Scientist: What surface does the binder cover on this target, a GDCCVxC domain-containing (seleno)protein from Pseudomonadota? These are the sequences.

Target: MIDNKLKLTSTITCPSCGFCCEERMSACQWFYECKQCHALLRAKLGDCCVFCSYGDVPCSPIQQGAGCCKST

Starting minibinder: PPLSPEERRRRLRAVQRFAEVFNRMMEEAGVSEALYRRLRDLFLERLTERLQDPRERRRIVEIAEAGDERAMRAAIEEILGPEAVRAIRRAN

Folding the sequences together gives this model.
Amino acid sequence: MIDNKLKLTSTITCPSCGFCCEERMSACQWFYECKQCHALLRAKLGDCCVFCSYGDVPCSPIQQGAGCCKST
Amino acid sequence: PPLSPEERRRRLRAVQRFAEVFNRMMEEAGVSEALYRRLRDLFLERLTERLQDPRERRRIVEIAEAGDERAMRAAIEEILGPEAVRAIRRAN
Repeated sequence: MIDNKLKLTSTITCPSCGFCCEERMSACQWFYECKQCHALLRAKLGDCCVFCSYGDVPCSPIQQGAGCCKST
Repeated sequence: PPLSPEERRRRLRAVQRFAEVFNRMMEEAGVSEALYRRLRDLFLERLTERLQDPRERRRIVEIAEAGDERAMRAAIEEILGPEAVRAIRRAN
């Protein structure tokens, strides 16, 4: 049986240097600085947050069906 | 020239604070989900562009660090431009 608990971390892959880092997610994180190359990543147009753009798990509001980065 | 570690930290904190204020503005205005996404994408694009210019980056960081939400709201409106501001004011 698949565990449907809310996932609180996501592994971001930097598009500039390929560095992978597991990060704890925030509901309002539009920006992320790569810990290796220091590139300032931003959410891609249309994506909710940097975790939706570059992570392997979407941000918590998306997981919950609540919509993007703000309360409804 | 590359930013120092301190300059990068200040930039990251500043953009996070602007995101929080932006979201409060949109919630207070009651913008629809569709309008919110359009305004957010516009703001992200224009904010990112301004951060490439050293003088604009310094100004943006200093506004956020001053802790003056009124100044941050004014900066958000300036970045969005008058058409977007009018759309926010007409929202409901």

Colleague: Two binder helices lie across a patch of strands and loops. The target's aromatic W30 and F31 sit in the middle, with E33, H38 and L40 on one side and a loop from L45 to C48 on another. All structures and binding effects here are computed, and none has been tested experimentally.

Scientist: The starting design is our reference. Its L44, in helix 2, rests on the target's W30 and F31. Would L44→M bind better or worse?

Colleague: Neither; the prediction is about the same. Methionine keeps both contacts, and its backbone hydrogen-bonds to the target's R42. It seems to fill the space much as leucine does. The reference stays.

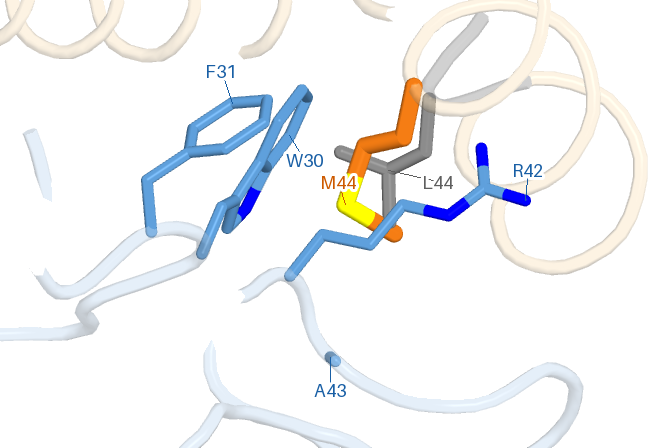
L44→M beside target W30, F31 and R42, with the old side chain gray, the new one orange and target residues blue. These views use one predicted model apiece and draw its polar contacts as dashes; only those that persist from model to model count as bonds in the text.

Scientist: Next come N23→D, L44→Q and L47→M together. The binder's N23, in helix 1, grazes the target's C28, W30, C69 and K70, while L47 lies against F31. Upgrade or downgrade?

Colleague: A sideways move in the predictions, so none is kept. D23 hydrogen-bonds to the target's S71, Q44 still covers W30 and F31, and M47 only brushes F31. Gains and losses may cancel.

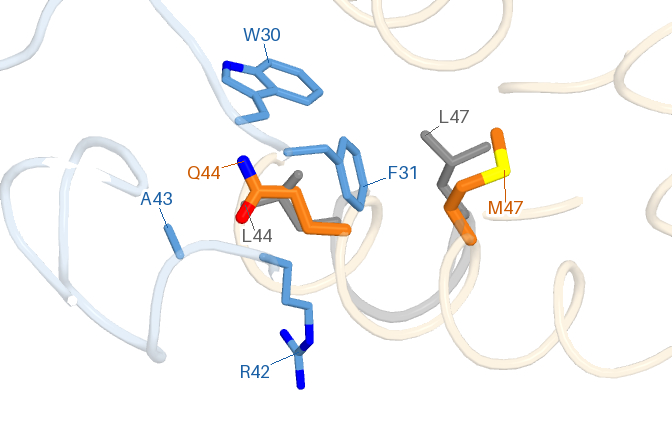
L44→Q and L47→M near target W30, F31 and R42.

Scientist: The binder's A19, in helix 1, touches the target's W30. Does A19→R bind less well?

Colleague: No, it is expected to bind just as well. Arginine keeps W30, reaches the target's C28 and T72, and hydrogen-bonds to the C28 backbone. Those additions bring no evident benefit, and alanine stays.

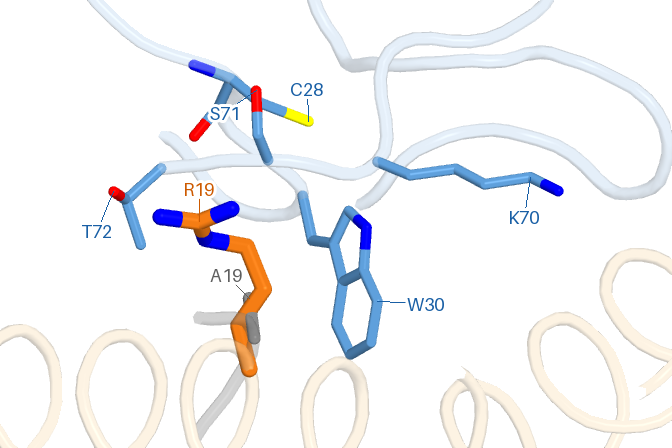
A19→R near target C28, W30 and T72.

Scientist: The binder's R40, in helix 2, lies against the target's W30 and C48 and hydrogen-bonds to the backbone of D47 and C48. Is it true that R40→K binds more poorly?

Colleague: No, predicted binding is stronger, and this becomes the reference. Lysine keeps W30 and the bond to the C48 backbone, while the binder's N23 meets the target's K70. Its compact charged tip may suit the loop better, though the contacts alone don't explain the gain.

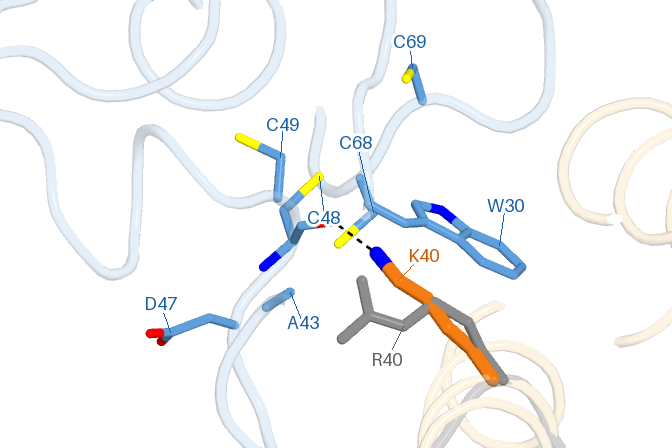
R40→K among target W30, D47 and C48.

Scientist: In helix 1, R11 now rests on the target's L40. Better or worse with R11→K?

Colleague: Worse than the reference, as modelled. Lysine scarcely reaches L40, and the binder's K40 loses its bond to C48, despite new contacts around the target's C68. Arginine's longer reach probably matters here, so it stays.

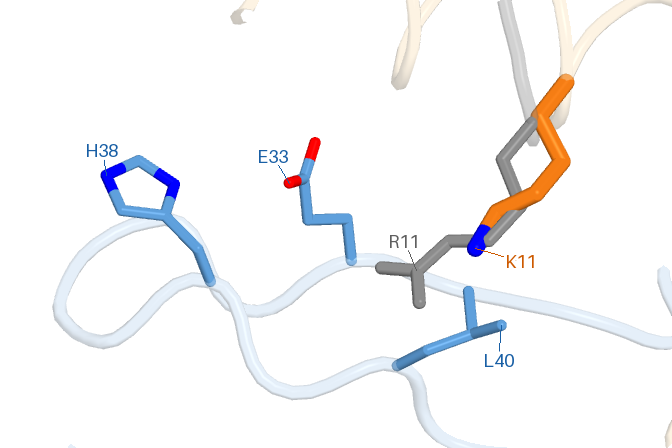
R11→K near target E33, H38 and L40.

Scientist: The binder's L47, in helix 2, leans on the target's F31. Is L47→F an upgrade or a downgrade?

Colleague: A predicted upgrade, and the new reference. Phenylalanine also meets F31, plausibly offering that ring a broader nonpolar face. The binder's T48 gains a hydrogen bond to the target's R42, although L12 leaves F31.

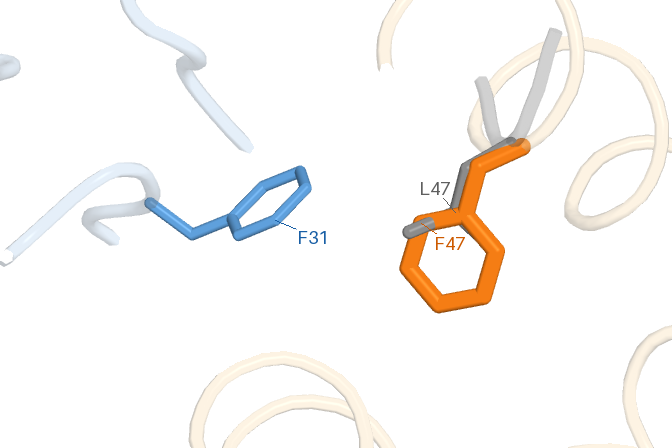
L47→F beside target F31.

Scientist: E28, in the binder's helix 1, has no lasting contact with the target. Does E28→D bind less well?

Colleague: No, just as well by prediction. Aspartate carries the same charge and makes no steady contact either, so little change makes sense. The reference stands.

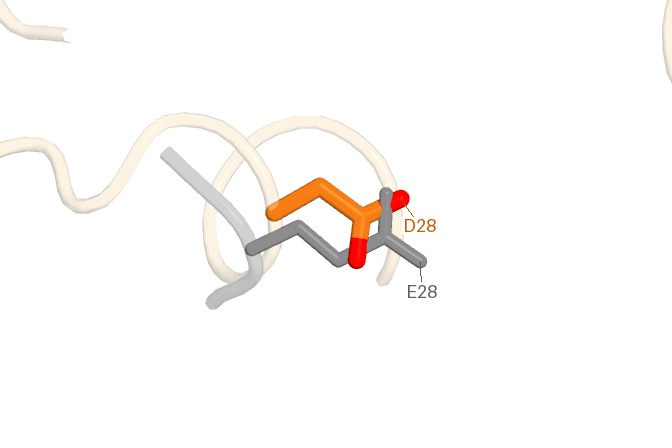
E28→D, with no target residue near enough to draw.

Scientist: Consider R8→Q, R11→K and E33→V together. The binder's R8 and R11 both form salt bridges with the target's E33, with R8 also touching H38 and R11 touching L40. The binder's own E33 pairs with the target's K70. Should I expect poorer binding?

Colleague: Yes, predicted binding is far poorer, and the design is dropped. It has no reliable placement on the target, so its contacts are unknown. Disturbing charge pairs on both flanks could explain that, but no single substitution can be blamed.

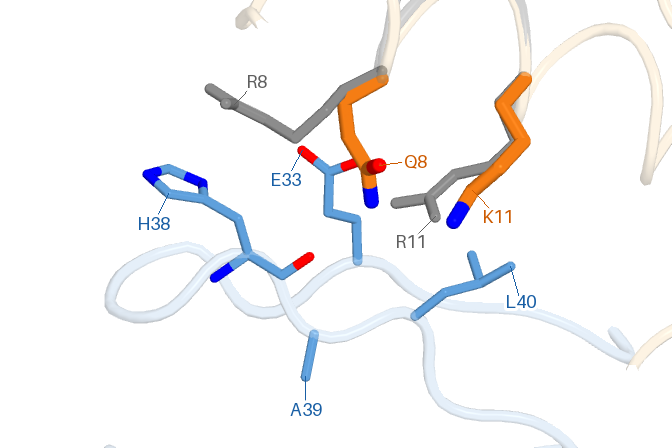
R8→Q and R11→K near target E33, H38 and L40, with the variant laid onto the earlier design's pose.

Scientist: F22, in helix 1, sits against the target's W30. Would F22→L bind better or worse?

Colleague: About the same, computationally. Leucine still meets W30, and the binder's N23 and M26 join it there, while K40 loses its bond to C48. An aromatic ring appears unnecessary, but the reference keeps F22.

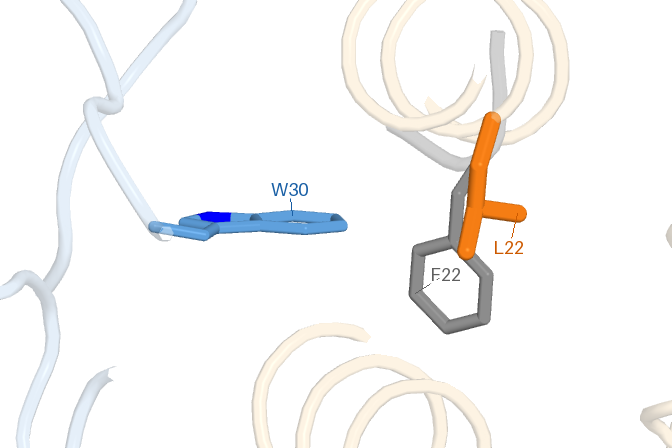
F22→L beside target W30.

Scientist: D41, in helix 2, touches the target's L45 and hydrogen-bonds to the G46 backbone. Is D41→L an upgrade or a downgrade?

Colleague: A large predicted downgrade, so it is discarded. Leucine still touches L45, but its side chain cannot hydrogen-bond. The G46 bond disappears, as do those from the binder's R37 to G46 and K40 to D47. Aspartate probably anchors a polar network along this loop.

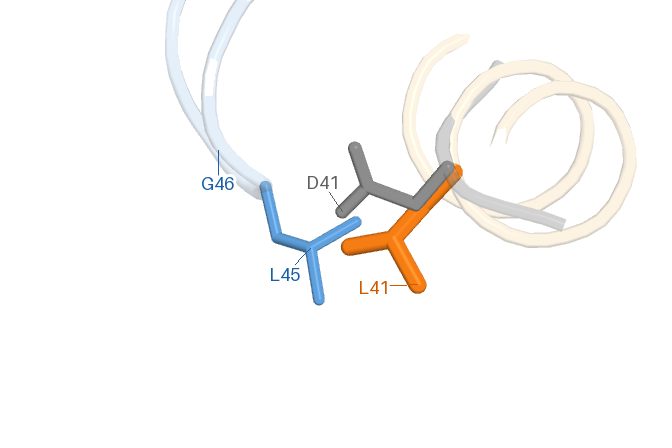
D41→L beside target L45 and G46.

Scientist: F43, in helix 2, also lies on the target's W30. Does F43→L bind less well?

Colleague: Yes, less well in the model, and F43 stays. Leucine retains the contact, and the binder's L12 returns to F31, but the smaller side chain may cover the tryptophan less fully.

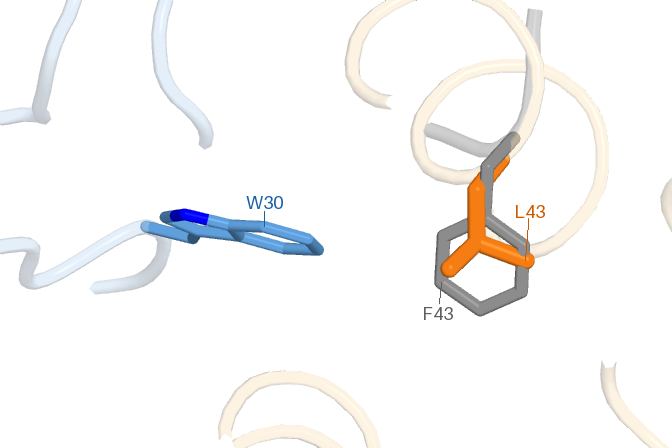
F43→L beside target W30.

Scientist: Take V15→Y, L44→D and E45→Y. The binder's V15 touches the target's F31, L44 touches W30 and F31 with a backbone bond to R42, and E45 skims R42. Would this bind more poorly?

Colleague: Yes, far more poorly by prediction, and it is set aside. No trustworthy binding arrangement emerges. A charge against the aromatic pair could be costly, and tyrosine might crowd F31, but these effects can't be separated.

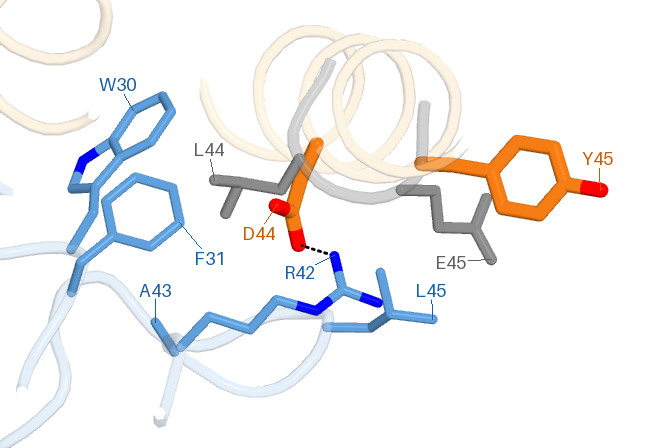
L44→D and E45→Y near target W30, F31, R42 and L45.

Scientist: Now take Q16→H, V21→A and E33→D. Neither Q16 nor V21, in helix 1, steadily contacts the target, while the binder's E33, in helix 2, forms a salt bridge with K70. Better or worse?

Colleague: Better than the reference, as computed, so all three carry forward. H16 reaches the target's F31, A21 stays out of contact, and the shorter D33 hardly meets K70. The binder's L12 picks up the target's E33, and R37 loses its G46 bond. Histidine's ring against F31 could help, but its share is unknown.

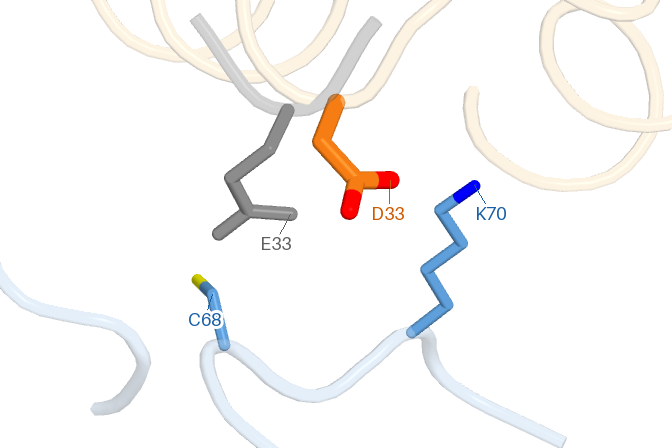
E33→D near target C68 and K70.

Scientist: The binder's F22 still rests on the target's W30. Upgrade or downgrade for F22→W?

Colleague: A predicted downgrade, so phenylalanine remains. Tryptophan touches W30 too, but the binder's E45 loses contact with the target's L45. Since leucine is tolerated here, the larger ring may be too bulky.

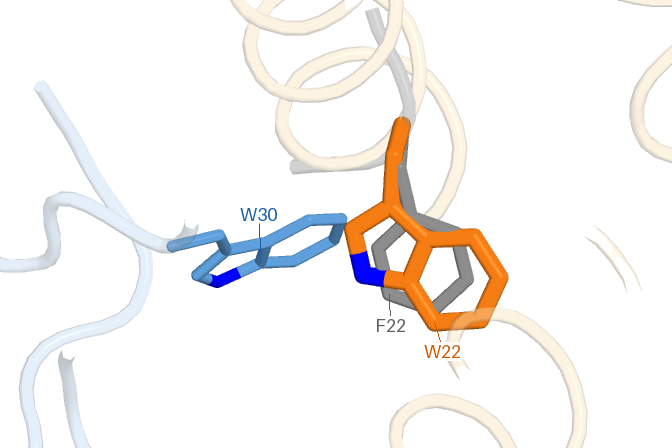
F22→W beside target W30.

Scientist: R8, in helix 1, lies against the target's E33 and H38, forming a salt bridge with E33. Does R8→T bind less well?

Colleague: Yes, it is expected to bind much less well. Threonine touches E33, but the salt bridge and H38 contact are gone, as is the binder's E45 contact with L45. This position likely needs length and positive charge, and R8 stays.

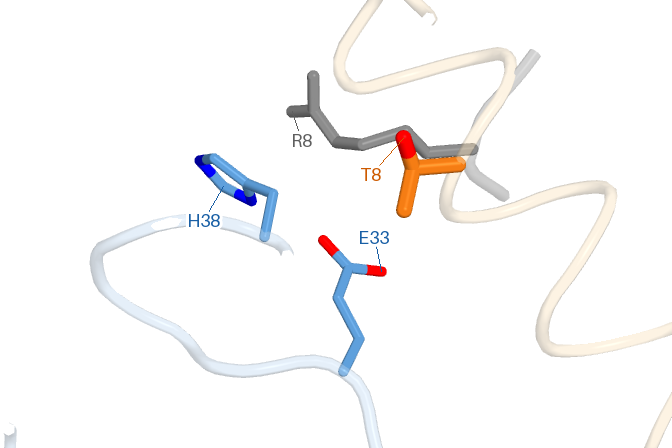
R8→T near target E33 and H38.

Scientist: The binder's L44 now contacts the target's W30, F31 and R42. Is it fair to suspect poorer binding with L44→A?

Colleague: Yes, the predicted loss is large, and leucine is retained. Alanine keeps W30 and R42 but misses F31, and the binder's T48 loses both F31 and its bond to R42. Methionine, and glutamine in combination, keep F31 and are tolerated, suggesting that filling this space is what counts.

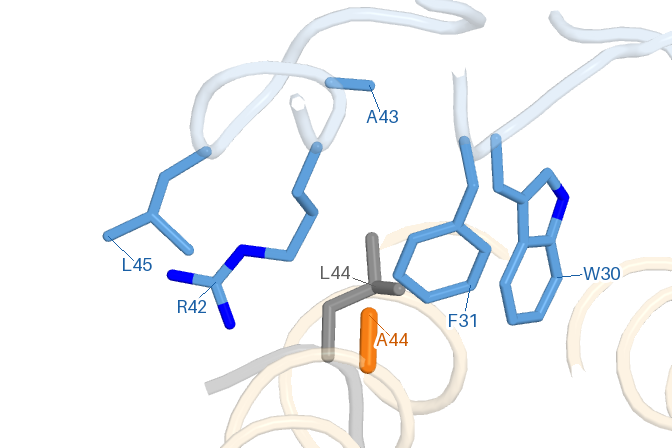
L44→A among target W30, F31 and R42.

Scientist: F43 still lies on the target's W30. Would F43→L bind better or worse in the current reference?

Colleague: Worse again, by prediction. Leucine keeps W30, but the binder's L44, E45 and T48 lose contacts with the target's R42, L45 and F31, respectively. The ring may help seat helix 2, and it stays.

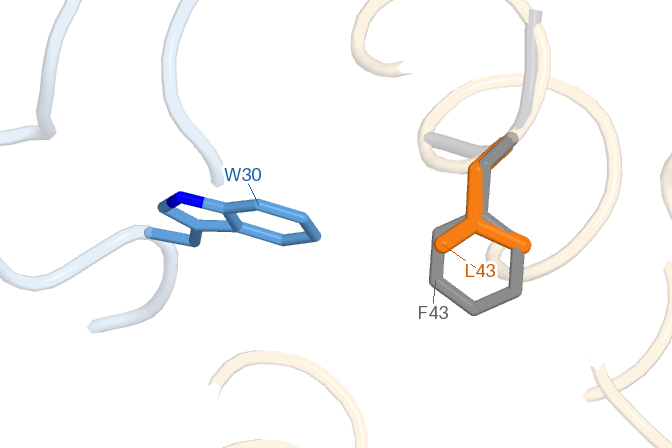
F43→L next to target W30.

Scientist: Which design comes out best overall?

Colleague: The one carrying Q16→H, V21→A, E33→D, R40→K and L47→F. It is predicted to bind far better than the start, with a confidently modelled interface.

Final sequence: PPLSPEERRRRLRAVHRFAEAFNRMMEEAGVSDALYRRLKDLFLERFTERLQDPRERRRIVEIAEAGDERAMRAAIEEILGPEAVRAIRRAN

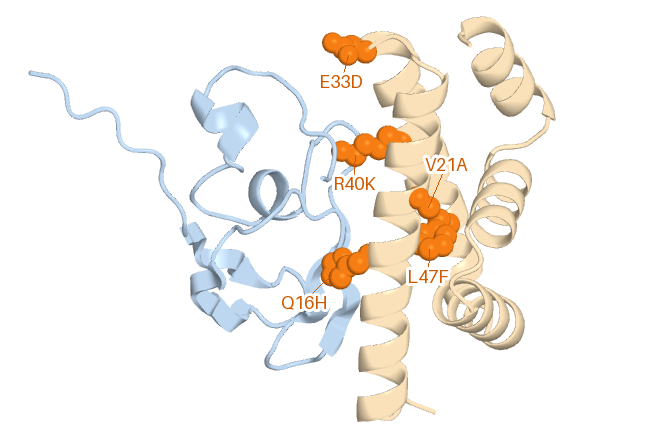
The final complex, with the target pale blue, the binder pale orange and side chains that differ from the start as orange spheres.

Scientist: What does this target want from a binder?

Colleague: The predictions favor close, largely nonpolar coverage of the target's W30 and F31. On the binder, that means phenylalanine at 43 and 47, leucine or methionine at 44, and phenylalanine or leucine at 22. V15 and H16 also meet F31, though their individual value is unknown.

Around that core, they favor arginines at binder positions 8 and 11, facing the target's E33, H38 and L40, and lysine at 40 with aspartate at 41 to hydrogen-bond the backbone from G46 to C48. The salt bridge to the target's K70 appears dispensable. They argue against shrinking binder residues 8, 11, 43 or 44, enlarging 22 to tryptophan, or replacing D41 with a nonpolar side chain.